Q: Which surface does the binder cover? The target is a pyridoxamine 5'-phosphate oxidase N-terminal domain-containing protein from Desulfarculaceae, and the binder is a 63-residue minibinder.

Target: MLEDMLALVRGNHLCVLATVHQGEPHTSLMAYLSGEGGRRVYLITSSQTQKYRNVLAEPRVSLLIDDRREAAQVGAVKALSLSGACAPAPPEEQEELKARFARELSHLAGIVADPAAVVLAVQVRAMQLLAGPTQSSYVELD

Starting binder: MSEEELRKIFEELIKIAKELARESGDYDDIEQIEYKFYENPEGIEEAIPAALELIERLLKKMQ

Here is the predicted structure of the unmutated complex.
Amino acid sequence: MLEDMLALVRGNHLCVLATVHQGEPHTSLMAYLSGEGGRRVYLITSSQTQKYRNVLAEPRVSLLIDDRREAAQVGAVKALSLSGACAPAPPEEQEELKARFARELSHLAGIVADPAAVVLAVQVRAMQLLAGPTQSSYVELD
Amino acid sequence: MSEEELRKIFEELIKIAKELARESGDYDDIEQIEYKFYENPEGIEEAIPAALELIERLLKKMQ
Repeated sequence: MLEDMLALVRGNHLCVLATVHQGEPHTSLMAYLSGEGGRRVYLITSSQTQKYRNVLAEPRVSLLIDDRREAAQVGAVKALSLSGACAPAPPEEQEELKARFARELSHLAGIVADPAAVVLAVQVRAMQLLAGPTQSSYVELD
Repeated sequence: MSEEELRKIFEELIKIAKELARESGDYDDIEQIEYKFYENPEGIEEAIPAALELIERLLKKMQ
């Protein structure tokens, strides 16, 4: 069960990031890379964005990952909700993480090259998988 | 016009939009257009009009 969730994290590169500004939700389409076998998620964004400021003020975030592009039909879509704490990756890790984005998701080179680009790290605390109309699984990570 | 030429135009439009947005909160909209195009490069014909509409909005805010 947990392994299926981690495999979905490792096997995808797009998510919806949900952040909060003064009680108001904000969602963004984000590309991501996984770490720690899927227990950590890296995002890249400009420090000039509202989503970046939201994370600094309220680190609790949610991510939605789904396989709708791979699914044969809507009923076969798997959706994974992740909750966790988000913060800028440590300054000493930023250069290597940006190089990883450029190497593994080379189509994002324009975003990575932005002088204000910063990598965010999400430490995943919980996951919920919806794999079918009546199938739901929930796991907390320590 | 070639795909490479269209991509260069898009990149210049994004650069202009970012300069116009320095004093506003529109960076998120700019970044969403970038992600949409970079994840769907066949969509360049839609990405350029989207960037132009964003630039128009930014210019109106400066008035």

A: It covers a patch of strands bordered by loops and short helices. The target offers nonpolar side chains at Met30, Ala31, Leu108 and Ile111, a polar stretch from Thr45 to Lys51, and an acid at Asp114. The binder meets these mainly with its second helix. Every structure and binding effect described here is computed, not measured.

Q: What do Lys36Ala, Tyr38Phe and Glu39Ala do together in the binder's second helix?

A: The candidate ranks better, and all three mutations carry forward into the current lead. Tyr38 lay against the target's His107, Leu108, Gly110 and Ile111; Phe38 keeps Leu108 but shifts toward His13, Leu14, Ala31 and Leu105, a largely nonpolar site that plausibly suits a ring without a hydroxyl. Ala39 gives up glutamate's hydrogen bonds to the target's His13 and His107, keeps Leu14, and bonds to Arg69 through its backbone. Ala36 only grazes the target's Leu29. No single mutation can take the credit.

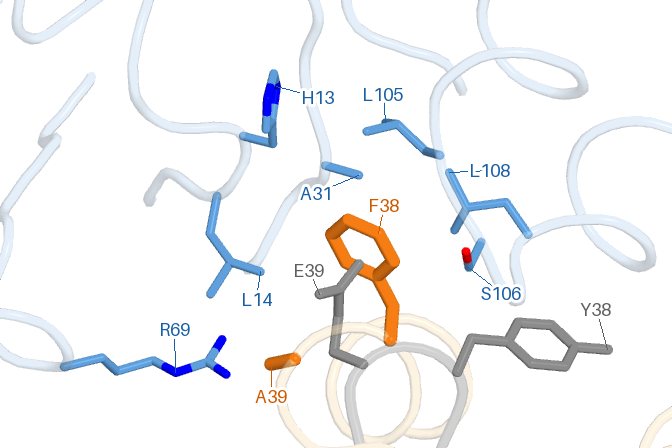
Tyr38Phe and Glu39Ala near the target's His13, Leu14, Arg69 and Leu108, with old side chains gray, new ones orange and target residues blue. In every panel, a dashed line is a polar contact in that particular model; a bond that most other predictions lack is treated as absent in the text.

Q: How does Gln32Phe fare, in the same helix?

A: It is predicted to bind more weakly than the current lead. Gln32 rests on the target's Ser28 and hydrogen-bonds to the backbone of Leu29. Phenylalanine cannot make that bond and finds no lasting contact in exchange, which probably explains the loss.

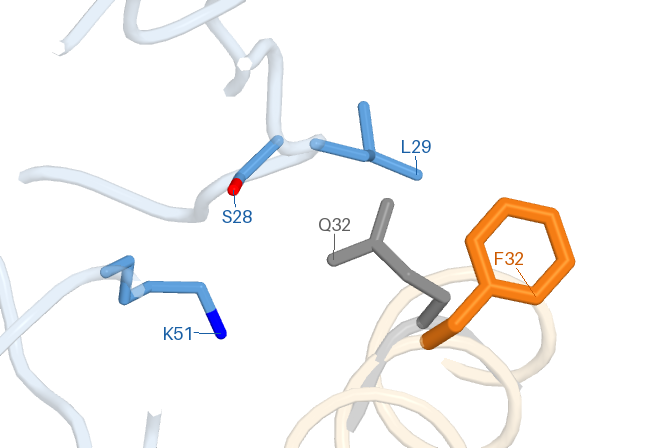
Gln32Phe beside the target's Ser28, Leu29 and Lys51.

Q: What about Lys18Glu in the first helix, with Gln32Ser and Glu34Leu?

A: Predicted affinity falls sharply, and the binder has no reliable placement. In the lead, Lys18 forms a salt bridge with the target's Asp114 and a hydrogen bond to the Gly110 backbone, Gln32 bonds to Leu29, and Glu34 touches Ile111. An acid facing Asp114 could be repelled, though the three effects cannot be separated.

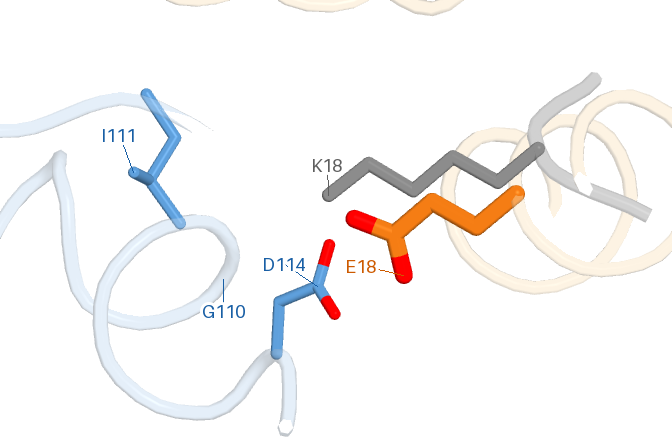
Lys18Glu with the target's Gly110, Ile111 and Asp114.

Q: And Lys18Asn alone?

A: It ranks far worse. The shorter, neutral asparagine only brushes the target's Asp114, losing both the salt bridge and the Gly110 bond. The binder's Tyr27 also leaves the target's Thr49, and its Asp28 loses a bond to the Lys51 backbone, suggesting that Lys18 helps seat the whole binder.

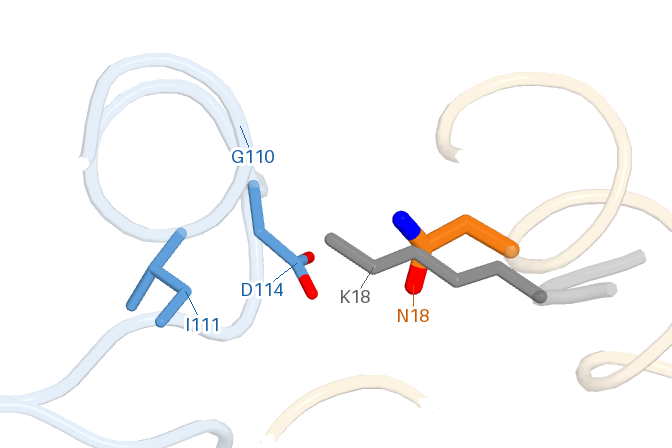
Lys18Asn facing the target's Gly110, Ile111 and Asp114.

Q: What happens with Phe38Val?

A: Predicted affinity is essentially unchanged, and the lead keeps phenylalanine. Valine retains the target's Leu108 and picks up His107, but no longer reaches His13, Leu14, Ala31 or Leu105. A smaller nonpolar side chain apparently suffices here.

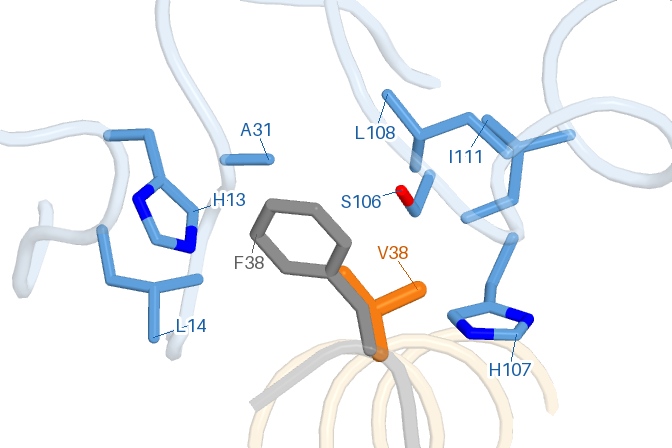
Phe38Val among the target's Leu14, Ala31, His107 and Leu108.

Q: How does the binder respond to Arg7Tyr, Asp28Trp and Glu34Ala?

A: It becomes a much poorer predicted binder, with no dependable docking position. Arg7, in the first helix, only skimmed the target's His107, and Glu34 touched Ile111. Asp28 did more, accepting hydrogen bonds from the target's Gln50 and Lys51 backbone and pairing with the charge of Lys51. Bulky tryptophan can replace none of that, making it the likeliest cause, although it is not isolated.

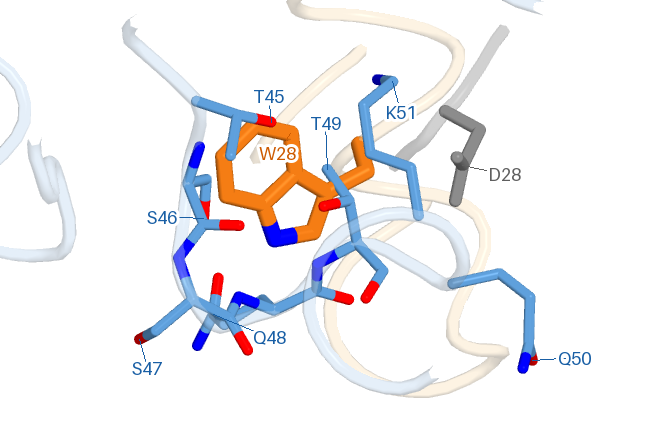
Asp28Trp, laid onto the earlier design's pose, near the target's Thr49, Gln50 and Lys51.

Q: What comes of Tyr27Phe and Phe38Gln, with Pro41Asp in the loop after the second helix?

A: This candidate is predicted to bind far more weakly. Phe27 still lies on the target's Gln48 and Thr49 but loses Ser46 and tyrosine's hydrogen bond to Asp114. Polar Gln38 keeps only the target's Leu108, and Asp41 lacks proline's contact with His107. Any of these losses could contribute.

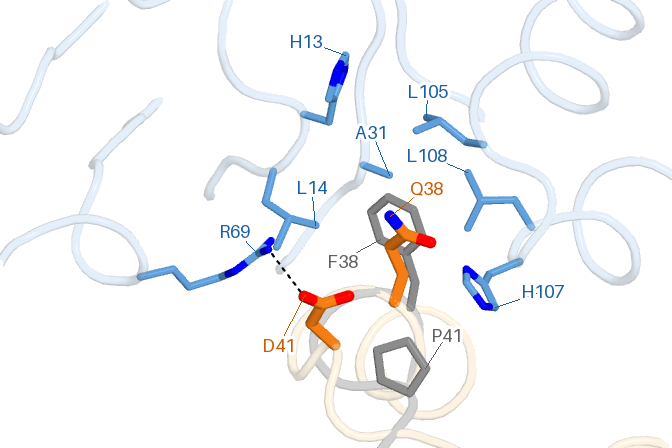
Phe38Gln and Pro41Asp near the target's Leu14, Leu105, His107 and Leu108.

Q: Where does Lys18Met rank?

A: It ranks far worse than the current lead. Methionine is long enough to lie against the target's Gly110, Ile111 and Asp114, but forms no salt bridge, and the binder's Tyr27 and Asp28 lose the same contacts as with asparagine. Length without positive charge seems insufficient.

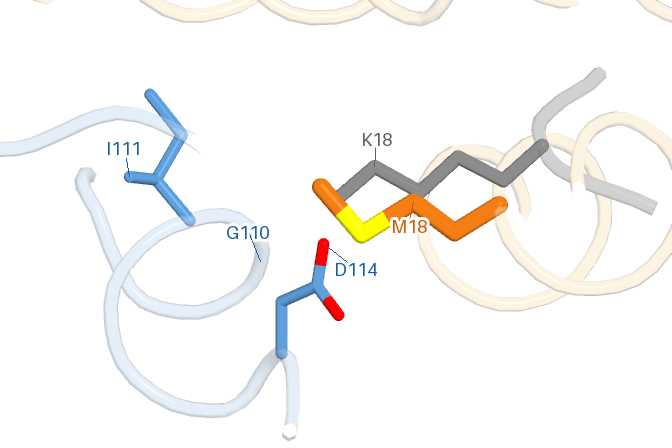
Lys18Met against the target's Gly110, Ile111 and Asp114.

Q: What does Glu34Asn do, in the second helix?

A: Predicted affinity rises, and this candidate becomes the current lead. Asn34 touches the target's Ile111 just as glutamate did, so the local contact does not explain the gain. Elsewhere, the binder's Ser24 now hydrogen-bonds to the target's Gln50 and meets Arg53, while its Lys18 releases Gly110 but keeps Asp114. A small shift in seating may be responsible.

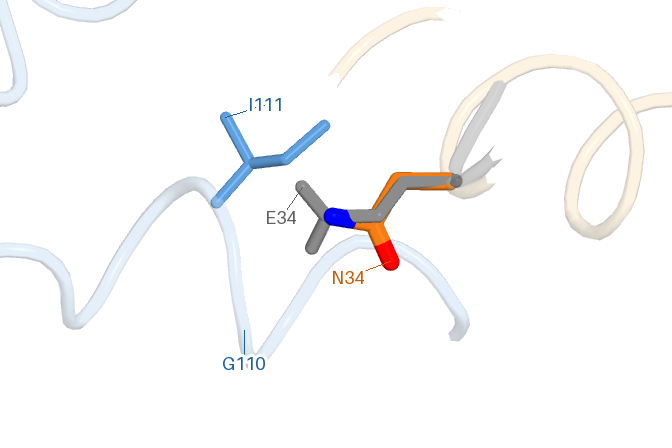
Glu34Asn next to the target's Gly110 and Ile111.

Q: And Tyr27Phe by itself?

A: It is a far poorer predicted binder, and its placement becomes uncertain. The current lead's Tyr27 lies on the target's Gln48 and Thr49, contacts that hardly explain why removing a hydroxyl costs so much. Its hydrogen bond to the target's Asp114 in the previous lead hints at a polar role.

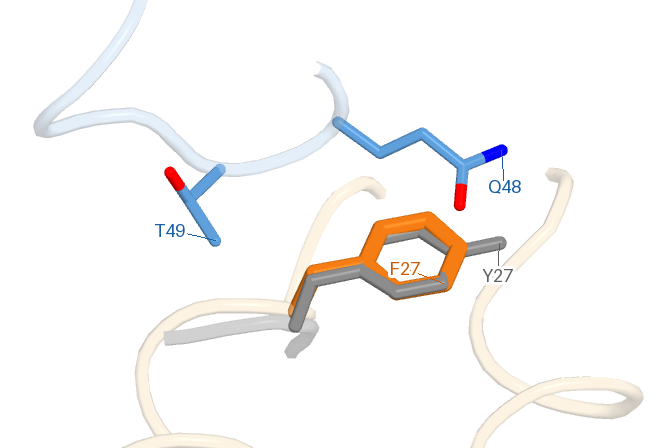
Tyr27Phe by the target's Gln48 and Thr49.

Q: How do Lys18Phe, Ser24Phe and Phe38Tyr fare together?

A: They send predicted affinity steeply down. Phe18 trades the salt bridge for packing against the target's Gly110, Ile111 and Asp114, while Phe24 loses serine's hold on Gln50 and Arg53. Tyr38 keeps phenylalanine's contacts and adds the target's His107. The lost polar interactions look more suspect, but none is tested separately here.

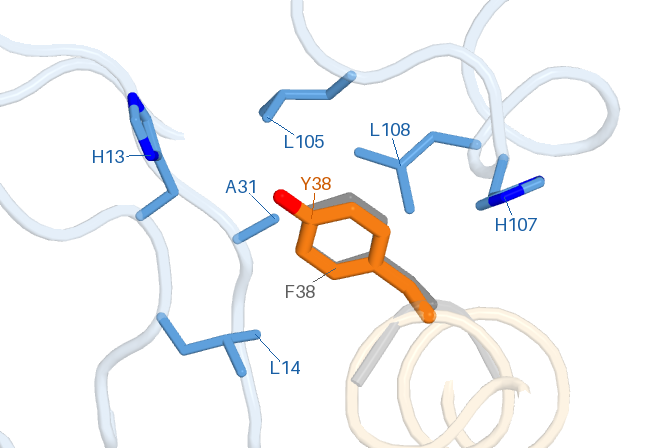
Phe38Tyr among the target's Leu14, Ala31, Leu105, His107 and Leu108.

Q: What does Lys18Asn do now that Asn34 is present?

A: Again it ranks far worse, this time without a trustworthy binding position. This lead's Lys18 has no bond to the target's Gly110 to lose, which points to the Asp114 salt bridge as its important contribution.

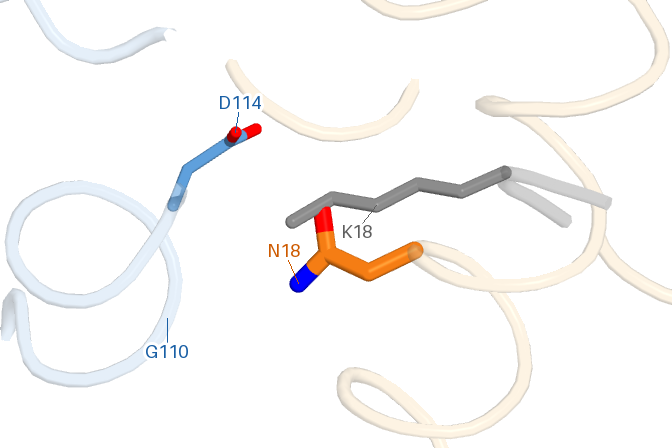
Lys18Asn near the target's Gly110 and Asp114.

Q: What about Glu31Trp, in the second helix?

A: Binding is predicted to be much weaker, and no convincing arrangement emerges. Glu31 hydrogen-bonds to the target's Thr45 and the Ser46 backbone and forms a salt bridge with Lys51. Tryptophan removes the acid those partners share and probably crowds the site.

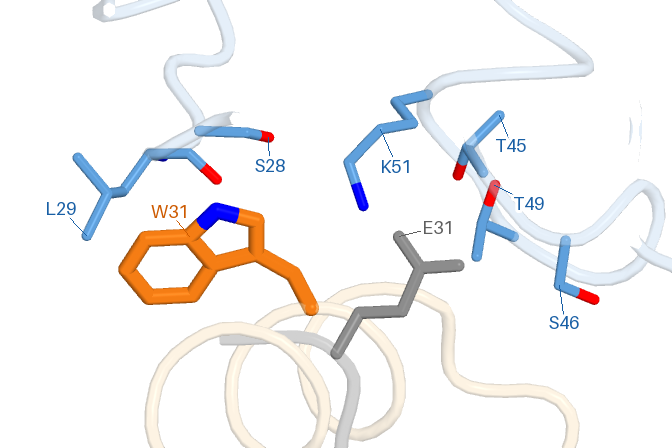
Glu31Trp, laid onto the earlier design's pose, near the target's Thr45, Ser46, Thr49 and Lys51.

Q: How does a candidate with Tyr27Asn, Gln32Tyr and Ala39Gly compare?

A: It ranks far worse and cannot be placed with confidence. The mutations remove the ring lying on the target's Gln48 and Thr49, the amide bonded to Leu29, and the methyl touching Leu14. Glycine may also loosen the helix, but the blame cannot be divided.

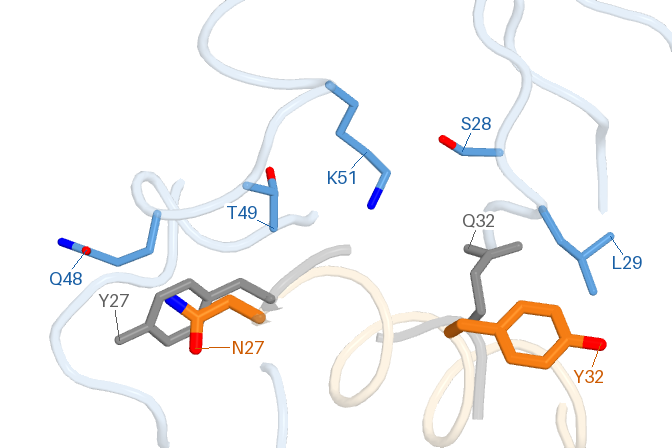
Tyr27Asn and Gln32Tyr near the target's Ser28, Leu29, Gln48 and Thr49.

Q: And Tyr27Leu with Tyr35Glu and Pro41Lys?

A: Predicted affinity falls heavily, with no settled binding mode. The lead's Tyr35 nestles among the target's Leu29, Met30, Ala31, Leu108 and Ile111 and hydrogen-bonds to the Ile44 backbone. A charge would probably be costly in such nonpolar surroundings. However, Tyr27 and the proline touching the target's His107 are replaced too, so Glu35 may not be the only cause.

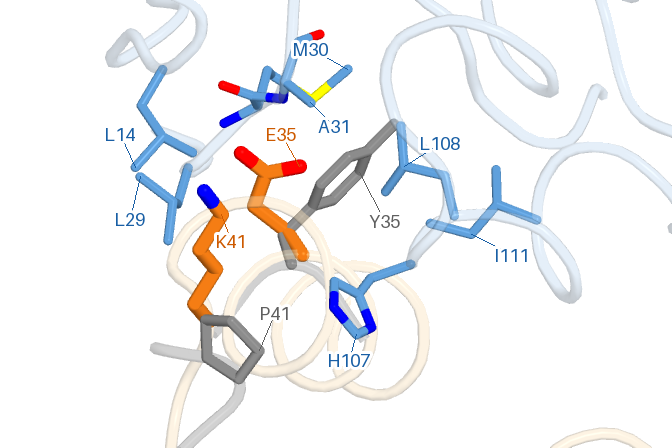
Tyr35Glu and Pro41Lys, laid onto the earlier design's pose, near the target's Met30, Ala31, His107, Leu108 and Ile111.

Q: What does Pro49Glu do, in the binder's third helix?

A: It is predicted to bind more tightly and becomes the current lead. Neither residue makes a sustained contact with the target, so the interface offers no explanation. Replacing proline, which cannot donate a backbone hydrogen bond, may steady the helix.

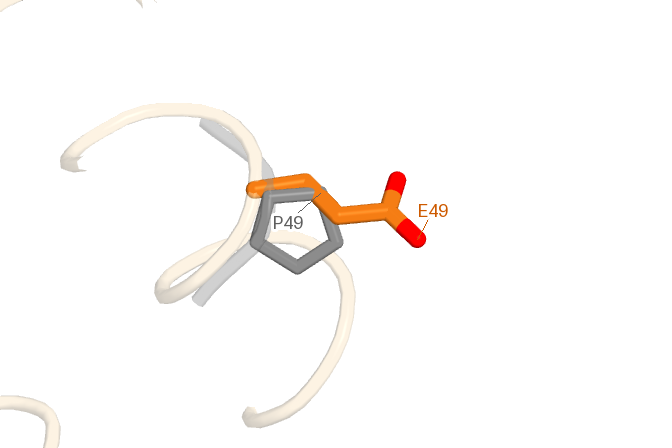
Pro49Glu, with no target residue close enough to be drawn.

Q: Which design is best overall?

A: That last candidate, which carries Glu34Asn, Lys36Ala, Tyr38Phe, Glu39Ala and Pro49Glu. It ranks far better than the starting binder, and its interface is predicted with confidence.

Final binder: MSEEELRKIFEELIKIAKELARESGDYDDIEQINYAFFANPEGIEEAIEAALELIERLLKKMQ

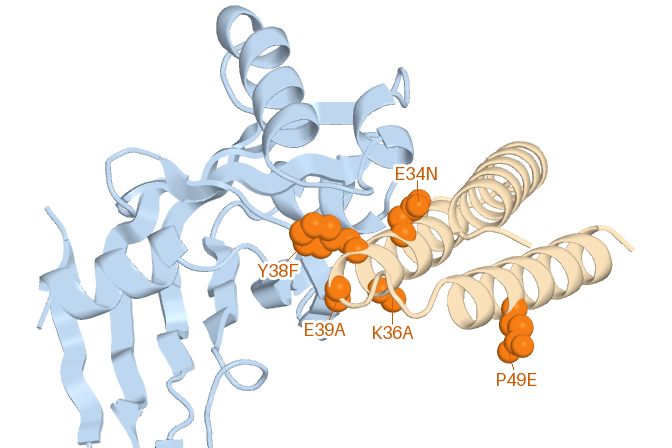
The whole final complex, with the target pale blue, the binder pale orange and side chains that differ from the start as orange spheres.

Q: So what does this target want from a binder?

A: The predictions favor charged and polar anchors around a nonpolar center. On the binder, that means Lys18 opposite the target's Asp114, acids at 28 and 31 facing its Thr45 to Lys51 stretch, Gln32 for its Leu29 backbone, and Tyr27 with the hydroxyl intact. Tyr35 fills the center, although it and Asp28 are changed only alongside other mutations.

Binder position 38 does about equally well with phenylalanine or valine beside the target's Leu108. The best design also has small residues at 24, 36 and 39, asparagine rather than glutamate at 34, proline at 41, and glutamate rather than proline at 49. The predictions argue most clearly against removing the charge at 18 or replacing the polar side chains at 31 and 32 with large aromatic rings.